# Mutating a nanobody against ribosome-binding factor A

A methionine stands near the end of a helix in ribosome-binding factor A from a Clostridia bacterium, just before the chain runs into a loop. That helix and loop, two strands and a second helical stretch form the site for a 117-residue nanobody. Every verdict on binding here, like every structure, comes from computation rather than experiment.

Target sequence: MPNIDRVNSELQKHISEIIMHELRDPRLCGILTVIEVRTTNDLSYARVHVSYYGDEDKRKAVFDALKSSVNYIRRLLKTRVLLRNIPTLQIVEDTSAEYSVRISKIIDEATKNLKDDENI

Starting nanobody: DVQLVESGGGVVQPGGSLRLSCVASGYPLNFHLVGWYRQAPGKEREKVAHILSASHIEYADSAKGRFTISRDESKNTVYLQMNSLRPEDTAAYYCRAIDVNKGTSYWGQGTLVTVSS

Backbone model:
Amino acid sequence: MPNIDRVNSELQKHISEIIMHELRDPRLCGILTVIEVRTTNDLSYARVHVSYYGDEDKRKAVFDALKSSVNYIRRLLKTRVLLRNIPTLQIVEDTSAEYSVRISKIIDEATKNLKDDENI
Amino acid sequence: DVQLVESGGGVVQPGGSLRLSCVASGYPLNFHLVGWYRQAPGKEREKVAHILSASHIEYADSAKGRFTISRDESKNTVYLQMNSLRPEDTAAYYCRAIDVNKGTSYWGQGTLVTVSS
């Protein structure tokens, strides 16, 4: 019997990789972060909590594109995770202000000049 | 794997303009924070601009008012329009795509910009 916390962690990892590398819908943009995955114990369903950082006027189109991709994502998961059943995915939008602050800070750190010795 | 290719560099006179392009092959740039960096001979590599989206753009002070970063999702391309070029803009210009969630980045090979009379 799979540990559900491990199932959630494996799904989070692989769903994040699929979103970043396998989806080609041009409506997808900005930074998408899989915050958590919550799977039912019978592996029938998984809620995938996703946060978005980007243009607010594109948010709806981004989540519409992501939701339209769930069957493709599930198909890819079948070849990437060792589970007896791959759950049906439901995308749930997470709109935390804390997420936006965290992403802004990461962006600021990542885009500093590349002079490590001068960052003091 | 991911490969970024810059183009559009060249030799121009002061006051001239150039448009740099950064194209990713097999890798959708629209999920990434994309930036232009430059390195003049004997200097450290410095940020010029970065873009996530139309409402999330930042410029270095040296670029403000003269350079414009933009993105064309349909062509998987990010541009840097450089106007009013000065000799101090002479550098190799590099495109960088940043995966913010993983904290990893990819660099292009660079394109040379020379501003001289």

Numbering is sequential along each chain, with no antibody scheme. All mutations are in the nanobody. Each mutant is built from and compared with the current lead, initially the starting nanobody, and is carried forward only if it improves on it.

## His56Tyr and Ile98Val

What happens with a larger ring in CDR2 and a shorter side chain in CDR3?

Result: The pair is predicted to weaken binding. In the current lead, His56 rests against the target's Tyr53 and Gly54, and Ile98 against its Ala110. The mutant cannot be placed reliably on the target, so its contacts are unknown and neither mutation can be singled out.

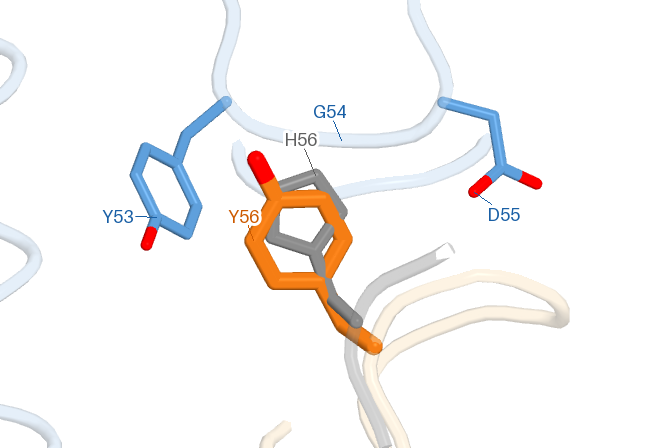
His56Tyr beside target Tyr53, Gly54 and Asp55, with the old side chain gray, the new one orange and target residues blue. Each close-up shows one of several predicted models, with close polar atoms joined by dashes; a bond that most other predictions lack is treated as absent in the text.

## Asn30Tyr

How does an aromatic ring fare at this CDR1 position?

Result: Predicted affinity falls. Asn30 hydrogen bonds to the backbone of target Leu28, while its own backbone pairs with that of target Gly30. The tyrosine mutant has no dependable modelled pose. A ring may be too bulky where the two backbones run so close.

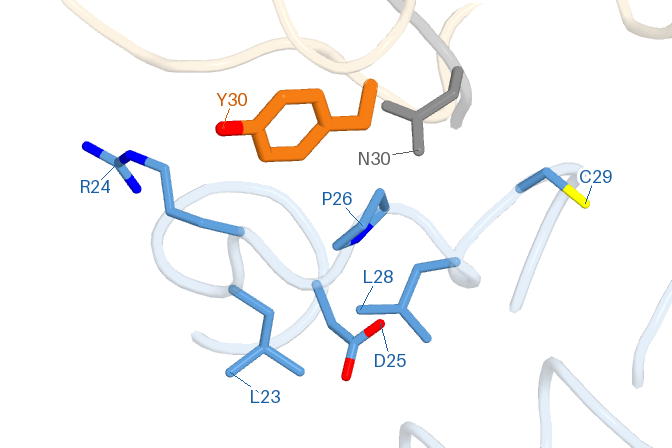
Asn30Tyr beside the target loop from Leu23 to Cys29.

## Phe31Trp

What does enlarging the ring next door in CDR1 do?

Result: Predicted binding is about unchanged. Phe31 lies against the target's Met20 and Leu28. Tryptophan keeps both and also reaches target Ile19, Leu23, Cys29 and Leu32. There is evidently room for a large side chain, but wider contact alone brings no clear gain.

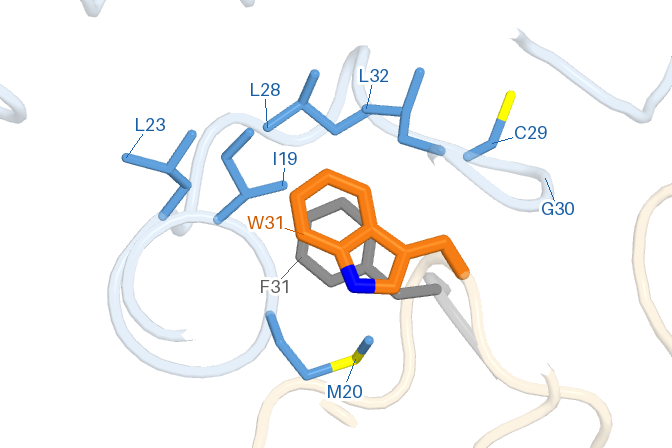
Phe31Trp among target Ile19, Met20, Leu23, Leu28, Cys29 and Leu32.

## His32Ile and Leu33Gln

What if one CDR1 residue turns nonpolar and its neighbor turns polar?

Result: The combination is predicted to be very harmful. His32 normally touches target Met20, and Leu33 meets target Ile107. No trustworthy pose emerges for the mutant. A polar amide may be a poor partner for isoleucine, but the loss could come from either mutation.

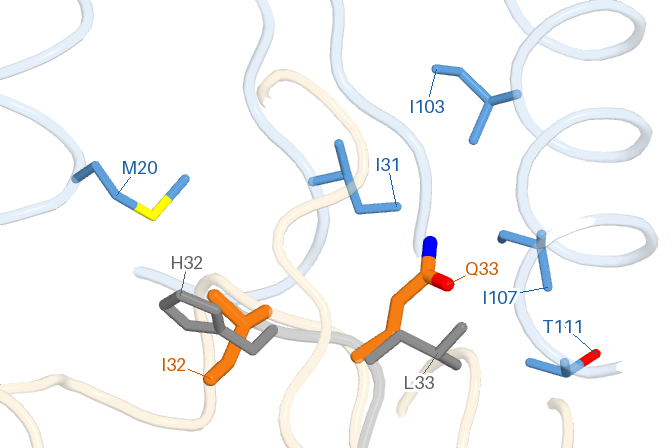
Leu33Gln and His32Ile, laid onto the earlier design's pose, near target Met20, Ile31, Ile103, Ile107 and Thr111.

## Ser53Ala and Asp99Gly

What follows from trimming a hydroxyl in CDR2 and a whole side chain in CDR3?

Result: Predicted affinity drops sharply. Ser53 hydrogen bonds to target Asp55, whereas Asp99 only grazes target Met20. Alanine cannot supply that side-chain bond, and glycine may loosen CDR3. The mutant's placement is too uncertain to confirm either explanation.

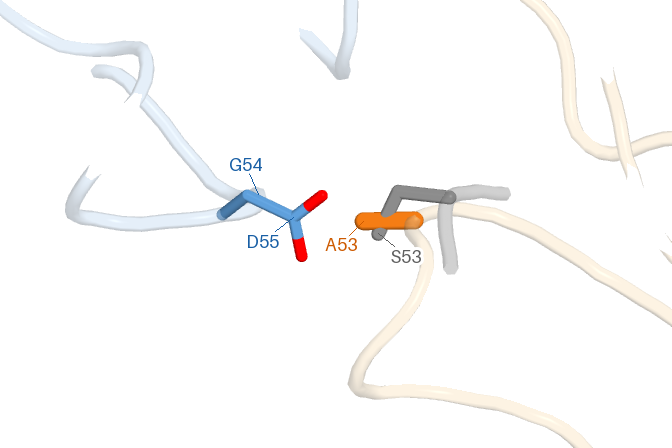
Ser53Ala next to target Gly54 and Asp55.

## Phe31Arg

How does a long, positive side chain compare with the CDR1 ring?

Result: Arginine is predicted to strengthen binding greatly, and this mutant becomes the current lead. Arg31 keeps the contacts phenylalanine makes with target Met20 and Leu28, and adds hydrogen bonds to the backbone of target Ile19 and Leu23. Its hydrocarbon stem can lie along nonpolar residues while its tip donates to carbonyl oxygens where the helix gives way to the loop. That double role probably explains the gain.

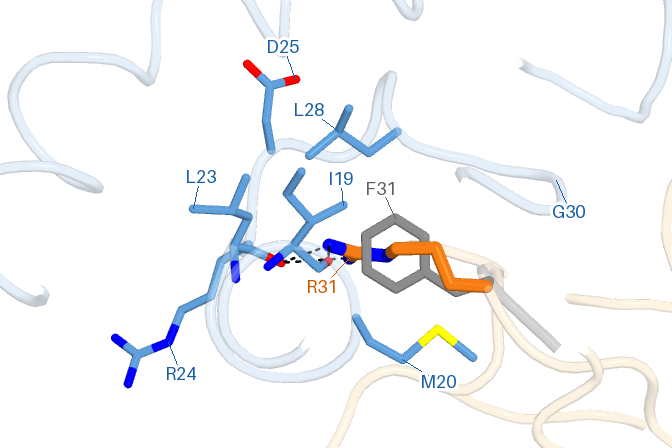
Phe31Arg with target Ile19, Met20, Leu23, Arg24, Asp25 and Leu28.

## Arg31Tyr

What happens with a hydroxyl-bearing ring in the same place?

Result: The swap is predicted to weaken binding. Tyr31 touches target Met20, Leu28 and Cys29 and still hydrogen bonds to the backbone of Leu23, but arginine's bond to Ile19 is gone. Nanobody Glu44 also loses contact with target Lys115. A neutral hydroxyl seems only a partial substitute for arginine's charged tip, which can serve several acceptors.

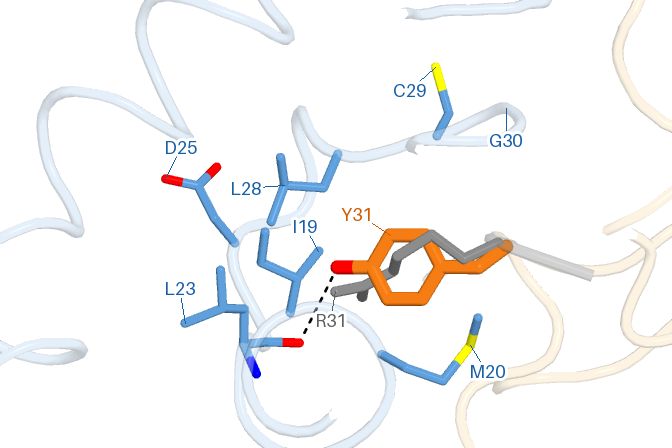
Arg31Tyr with target Ile19, Met20, Leu23, Leu28 and Cys29.

## His32Arg and Leu33Thr

How do arginine and threonine fare as CDR1 neighbors?

Result: The pair is predicted to be harmless, though no improvement. Arg32 only brushes target Met20 and His21, and Thr33 only brushes target Ile107 and Thr111, looser contacts than those of His32 and Leu33. Nanobody Tyr27 leaves target His21, Asn30 loses its bond to target Leu28, and Arg31 its bond to target Ile19. Meanwhile the nanobody's Tyr37, Lys47 and Ile98 gain contacts with target Thr111, which may offset the losses.

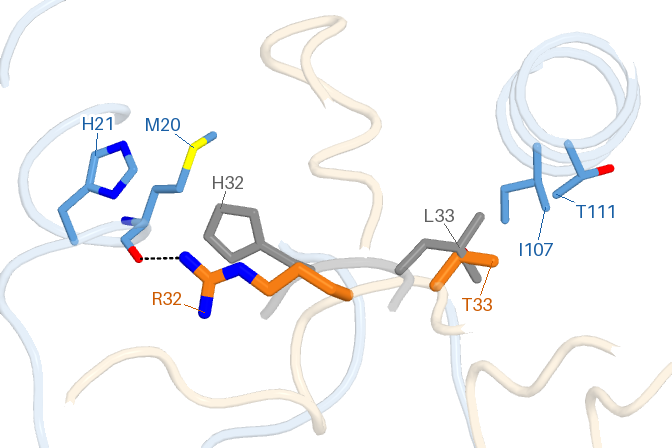
Leu33Thr and His32Arg near target Met20, His21, Ile107 and Thr111.

## Ser55Tyr and His56Ile

What do two more hydrophobic side chains do in CDR2?

Result: Predicted affinity declines. Ser55 hydrogen bonds to target Asp55 through both backbone and side chain, while Tyr55 merely leans on it. Ile56 retains target Gly54 but loses the histidine's contact with target Tyr53. Nanobody Arg31 also ends up near the like charge of target Arg24. The lost bonds are a plausible cause, though neither mutation is isolated.

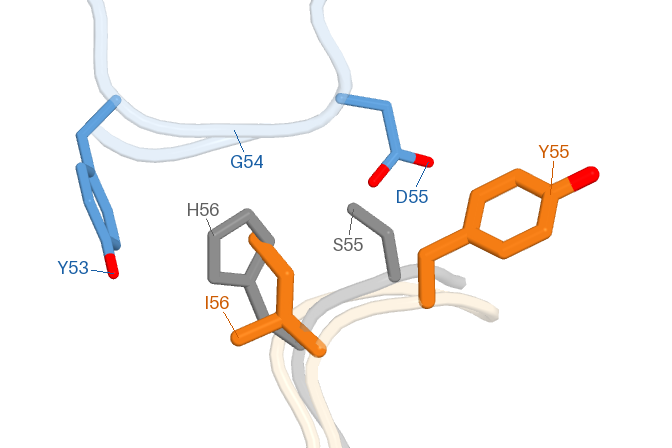
His56Ile and Ser55Tyr facing target Tyr53, Gly54 and Asp55.

## Arg31Glu

What does reversing the charge at this CDR1 position do?

Result: Glutamate is predicted to weaken binding severely. It keeps only the contact with target Leu28, giving up Met20 and the backbone bonds to Ile19 and Leu23. Nanobody Asn30 loses its bond to target Leu28 too. A carboxylate cannot donate hydrogen bonds to carbonyl oxygens and is likely repelled by them.

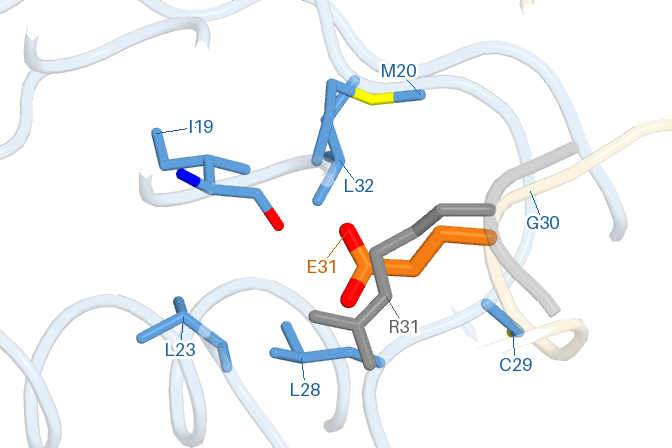
Arg31Glu among target Ile19, Met20, Leu23, Leu28 and Cys29.

## Asn30Ala

What happens when this CDR1 amide shrinks to a methyl group?

Result: Predicted affinity holds about steady, and Asn30 stays. Alanine gives up the hydrogen bond to target Leu28, touches target Cys29 and preserves the backbone pairing with target Gly30. The side-chain bond therefore looks dispensable, which suggests that tyrosine's earlier trouble here comes from its size.

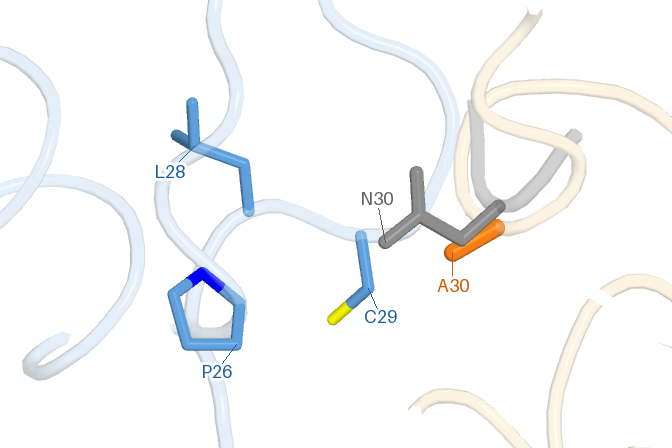
Asn30Ala beside target Pro26, Leu28 and Cys29.

## Lys102Val

How does valine compare with a charged lysine in CDR3?

Result: The mutation is predicted to make little difference and is not kept. Lys102 forms a salt bridge with target Glu17, whereas valine has no lasting contact with the target. Nanobody Glu44 also parts from target Lys115. The bridge seems to contribute little, as is common when water competes for both charges.

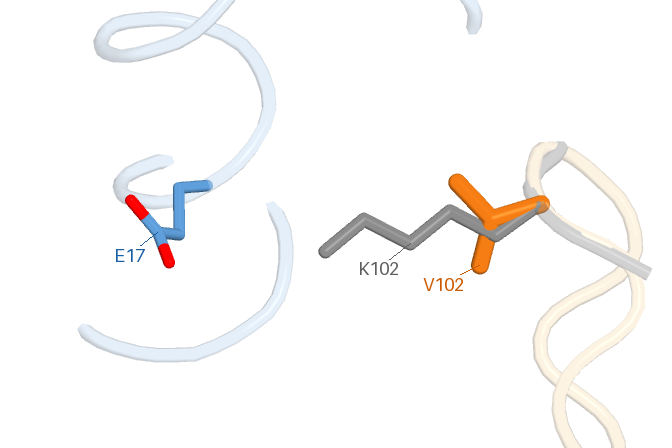
Lys102Val opposite target Glu17.

## Asn101Val

What does valine do in place of the adjacent CDR3 amide?

Result: This mutation is predicted to be harmful. Asn101 hydrogen bonds to target Thr33 and to the backbone of target Leu32. Valine still touches Thr33 but makes neither bond, and nanobody Arg31 slips off target Met20. This target strand appears to need a polar partner.

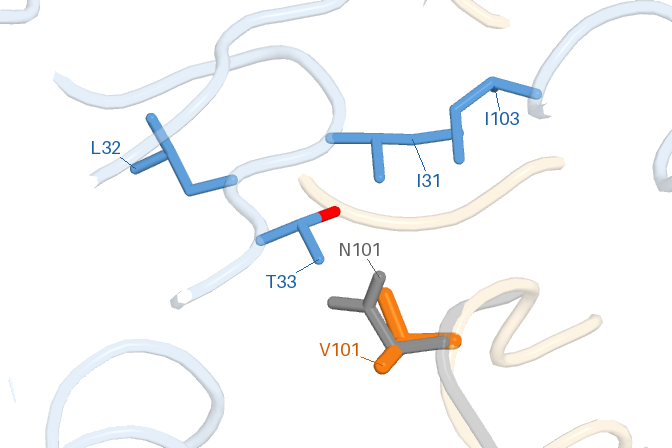
Asn101Val by target Ile31, Leu32, Thr33 and Ile103.

## Ser55Glu and Glu58Asn

What if CDR2 gains an acid at one position and loses one at another?

Result: Predicted affinity rises, and both mutations enter the current lead. Glu55 keeps the backbone hydrogen bond to target Asp55 and lies against it, but loses serine's side-chain bond and sits near the like charges of target Asp55 and Asp57. Neither Glu58 nor Asn58 holds a contact with the target. Nanobody Asn30 gains target Cys29, while Arg31 loses target Met20 and Glu44 loses target Lys115. These contacts do not explain the gain, and neither mutation can claim it alone.

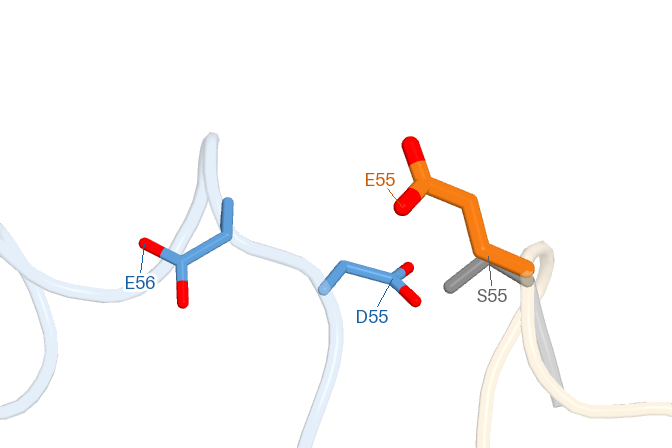
Ser55Glu near target Asp55 and Glu56.

## Arg96Ala and Asp99Lys

What comes of relocating a positive charge within CDR3?

Result: Binding is predicted to be far weaker. Arg96 hydrogen bonds to the backbone of target Ala110 and forms a salt bridge with target Asp117, while Ala96 just skims target Leu114. Asp99 touches target Met20, but Lys99 pairs instead with target Asp117 and Glu118.

The whole nanobody shifts. Its Arg45 and Glu73 gain salt bridges to target Asp116 and Lys58, and its Tyr37 bonds to the backbone of target Thr111. However, its Asn30 loses target Leu28 and Cys29, and its His32 loses target Met20. The new charge pairs apparently cannot repay the disturbed fit.

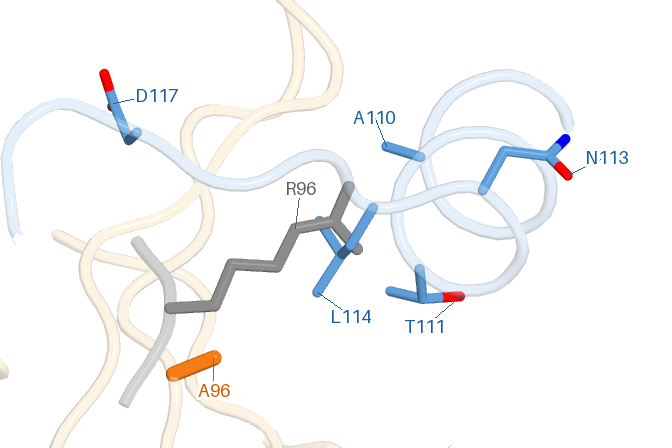
Arg96Ala near target Ala110, Thr111, Leu114 and Asp117.

## Arg31Tyr and Ala54Gly

How does tyrosine in CDR1 behave alongside glycine in CDR2?

Result: Predicted affinity falls steeply. Tyr31 touches target Met20 and Leu28 and bonds to the backbone of Leu23, again missing arginine's bond to Ile19. Gly54 is left in faint contact with target Asp55, without alanine's backbone hydrogen bond. Nanobody Asn30 loses target Cys29, though Lys47 gains target Thr111 and Asn113. Tyrosine alone costs less in an earlier lead, so glycine's flexibility may add to the damage.

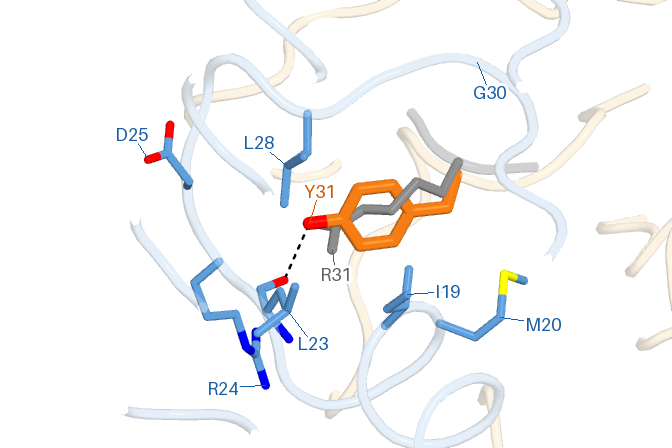
Arg31Tyr with target Ile19, Met20, Leu23, Arg24, Asp25 and Leu28.

## His32Tyr and Ser105Thr

What happens with a longer ring in CDR1 and an extra methyl group in CDR3?

Result: Together they are predicted to be helpful, and both join the current lead. Tyr32 keeps histidine's contact with target Met20 and adds a hydrogen bond to target His21, while nanobody Arg31 regains Met20. Ser105 only grazes target Asp117, and Thr105 makes no persistent contact. The contacts point toward tyrosine as the contributor, but it is not tested alone.

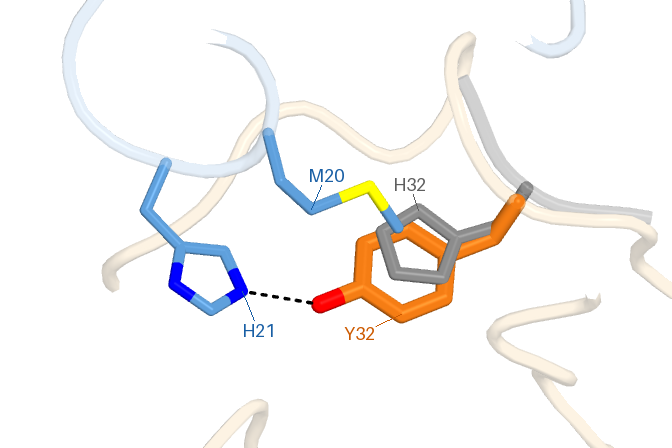
His32Tyr beside target Met20 and His21.

## Tyr27Met and Arg96Lys

How do a flexible chain in CDR1 and a different positive residue in CDR3 fare?

Result: The two are predicted to weaken binding. Tyr27 rests on target His21, a contact methionine does not sustain. Lys96 preserves arginine's hydrogen bond to the backbone of target Ala110. The nanobody's Leu33, Arg45 and Ile98 gain contacts with target Thr111, Leu114 and Ala110, respectively. Losing the ring may matter, but an earlier mutant sheds the same contact without net cost, so the cause is uncertain.

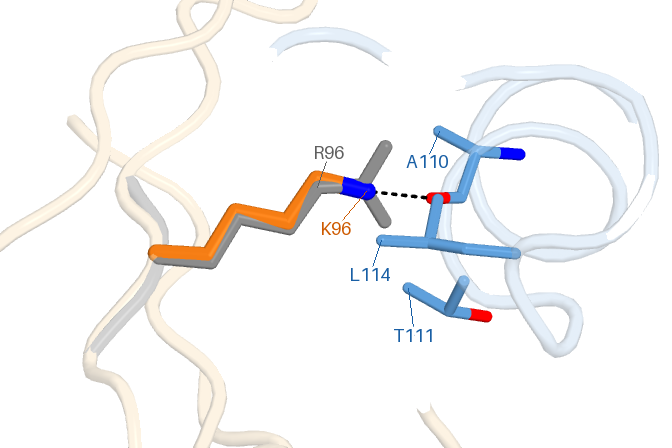
Arg96Lys near target Ala110, Thr111 and Leu114.

## The resulting nanobody

The best design carries Phe31Arg, His32Tyr, Ser55Glu, Glu58Asn and Ser105Thr. Its interface is modelled with confidence, and its predicted binding is far stronger than that of the starting nanobody.

Final sequence: DVQLVESGGGVVQPGGSLRLSCVASGYPLNRYLVGWYRQAPGKEREKVAHILSAEHINYADSAKGRFTISRDESKNTVYLQMNSLRPEDTAAYYCRAIDVNKGTTYWGQGTLVTVSS

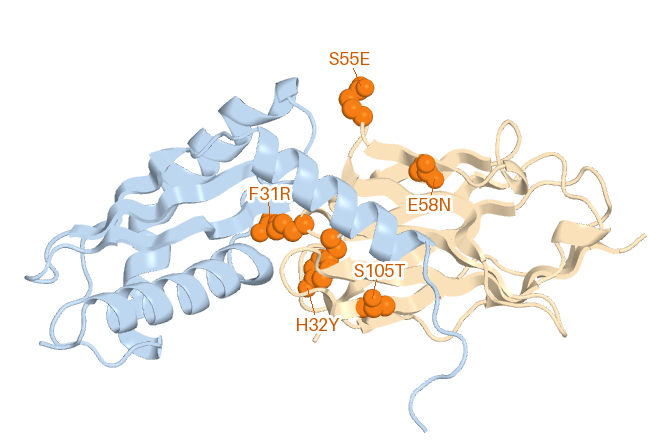
The final complex, with the target pale blue, the nanobody pale orange and the side chains that differ from the start as orange spheres.

## What does this target want from a binder?

Most clearly, the predictions favor arginine at nanobody position 31, lying along target Met20 and Leu28 and donating hydrogen bonds to the backbone of Ile19 and Leu23. Rings do less well there, and an acid does much worse. They also favor a compact residue at nanobody position 30, an amide at 101 for target Leu32 and Thr33, and, less certainly, tyrosine at 32 for target Met20 and His21.

On evidence from paired mutations, the predictions favor keeping the hydrogen bonds from nanobody positions 53 to 55 to target Asp55, His56 against target Tyr53, and Arg96 near target Ala110. Nonpolar contacts complete the modelled interface, although their individual worth is untested: nanobody Leu52 and Val100 meet target Ile31, Leu33 meets target Ile107, and framework Tyr37, Arg45 and Trp107 meet target Leu114.

The predictions argue against bulk at nanobody position 30, against replacing the polar tips at 31 and 101 with groups that cannot donate hydrogen bonds, and against seeking extra contacts or salt bridges for their own sake.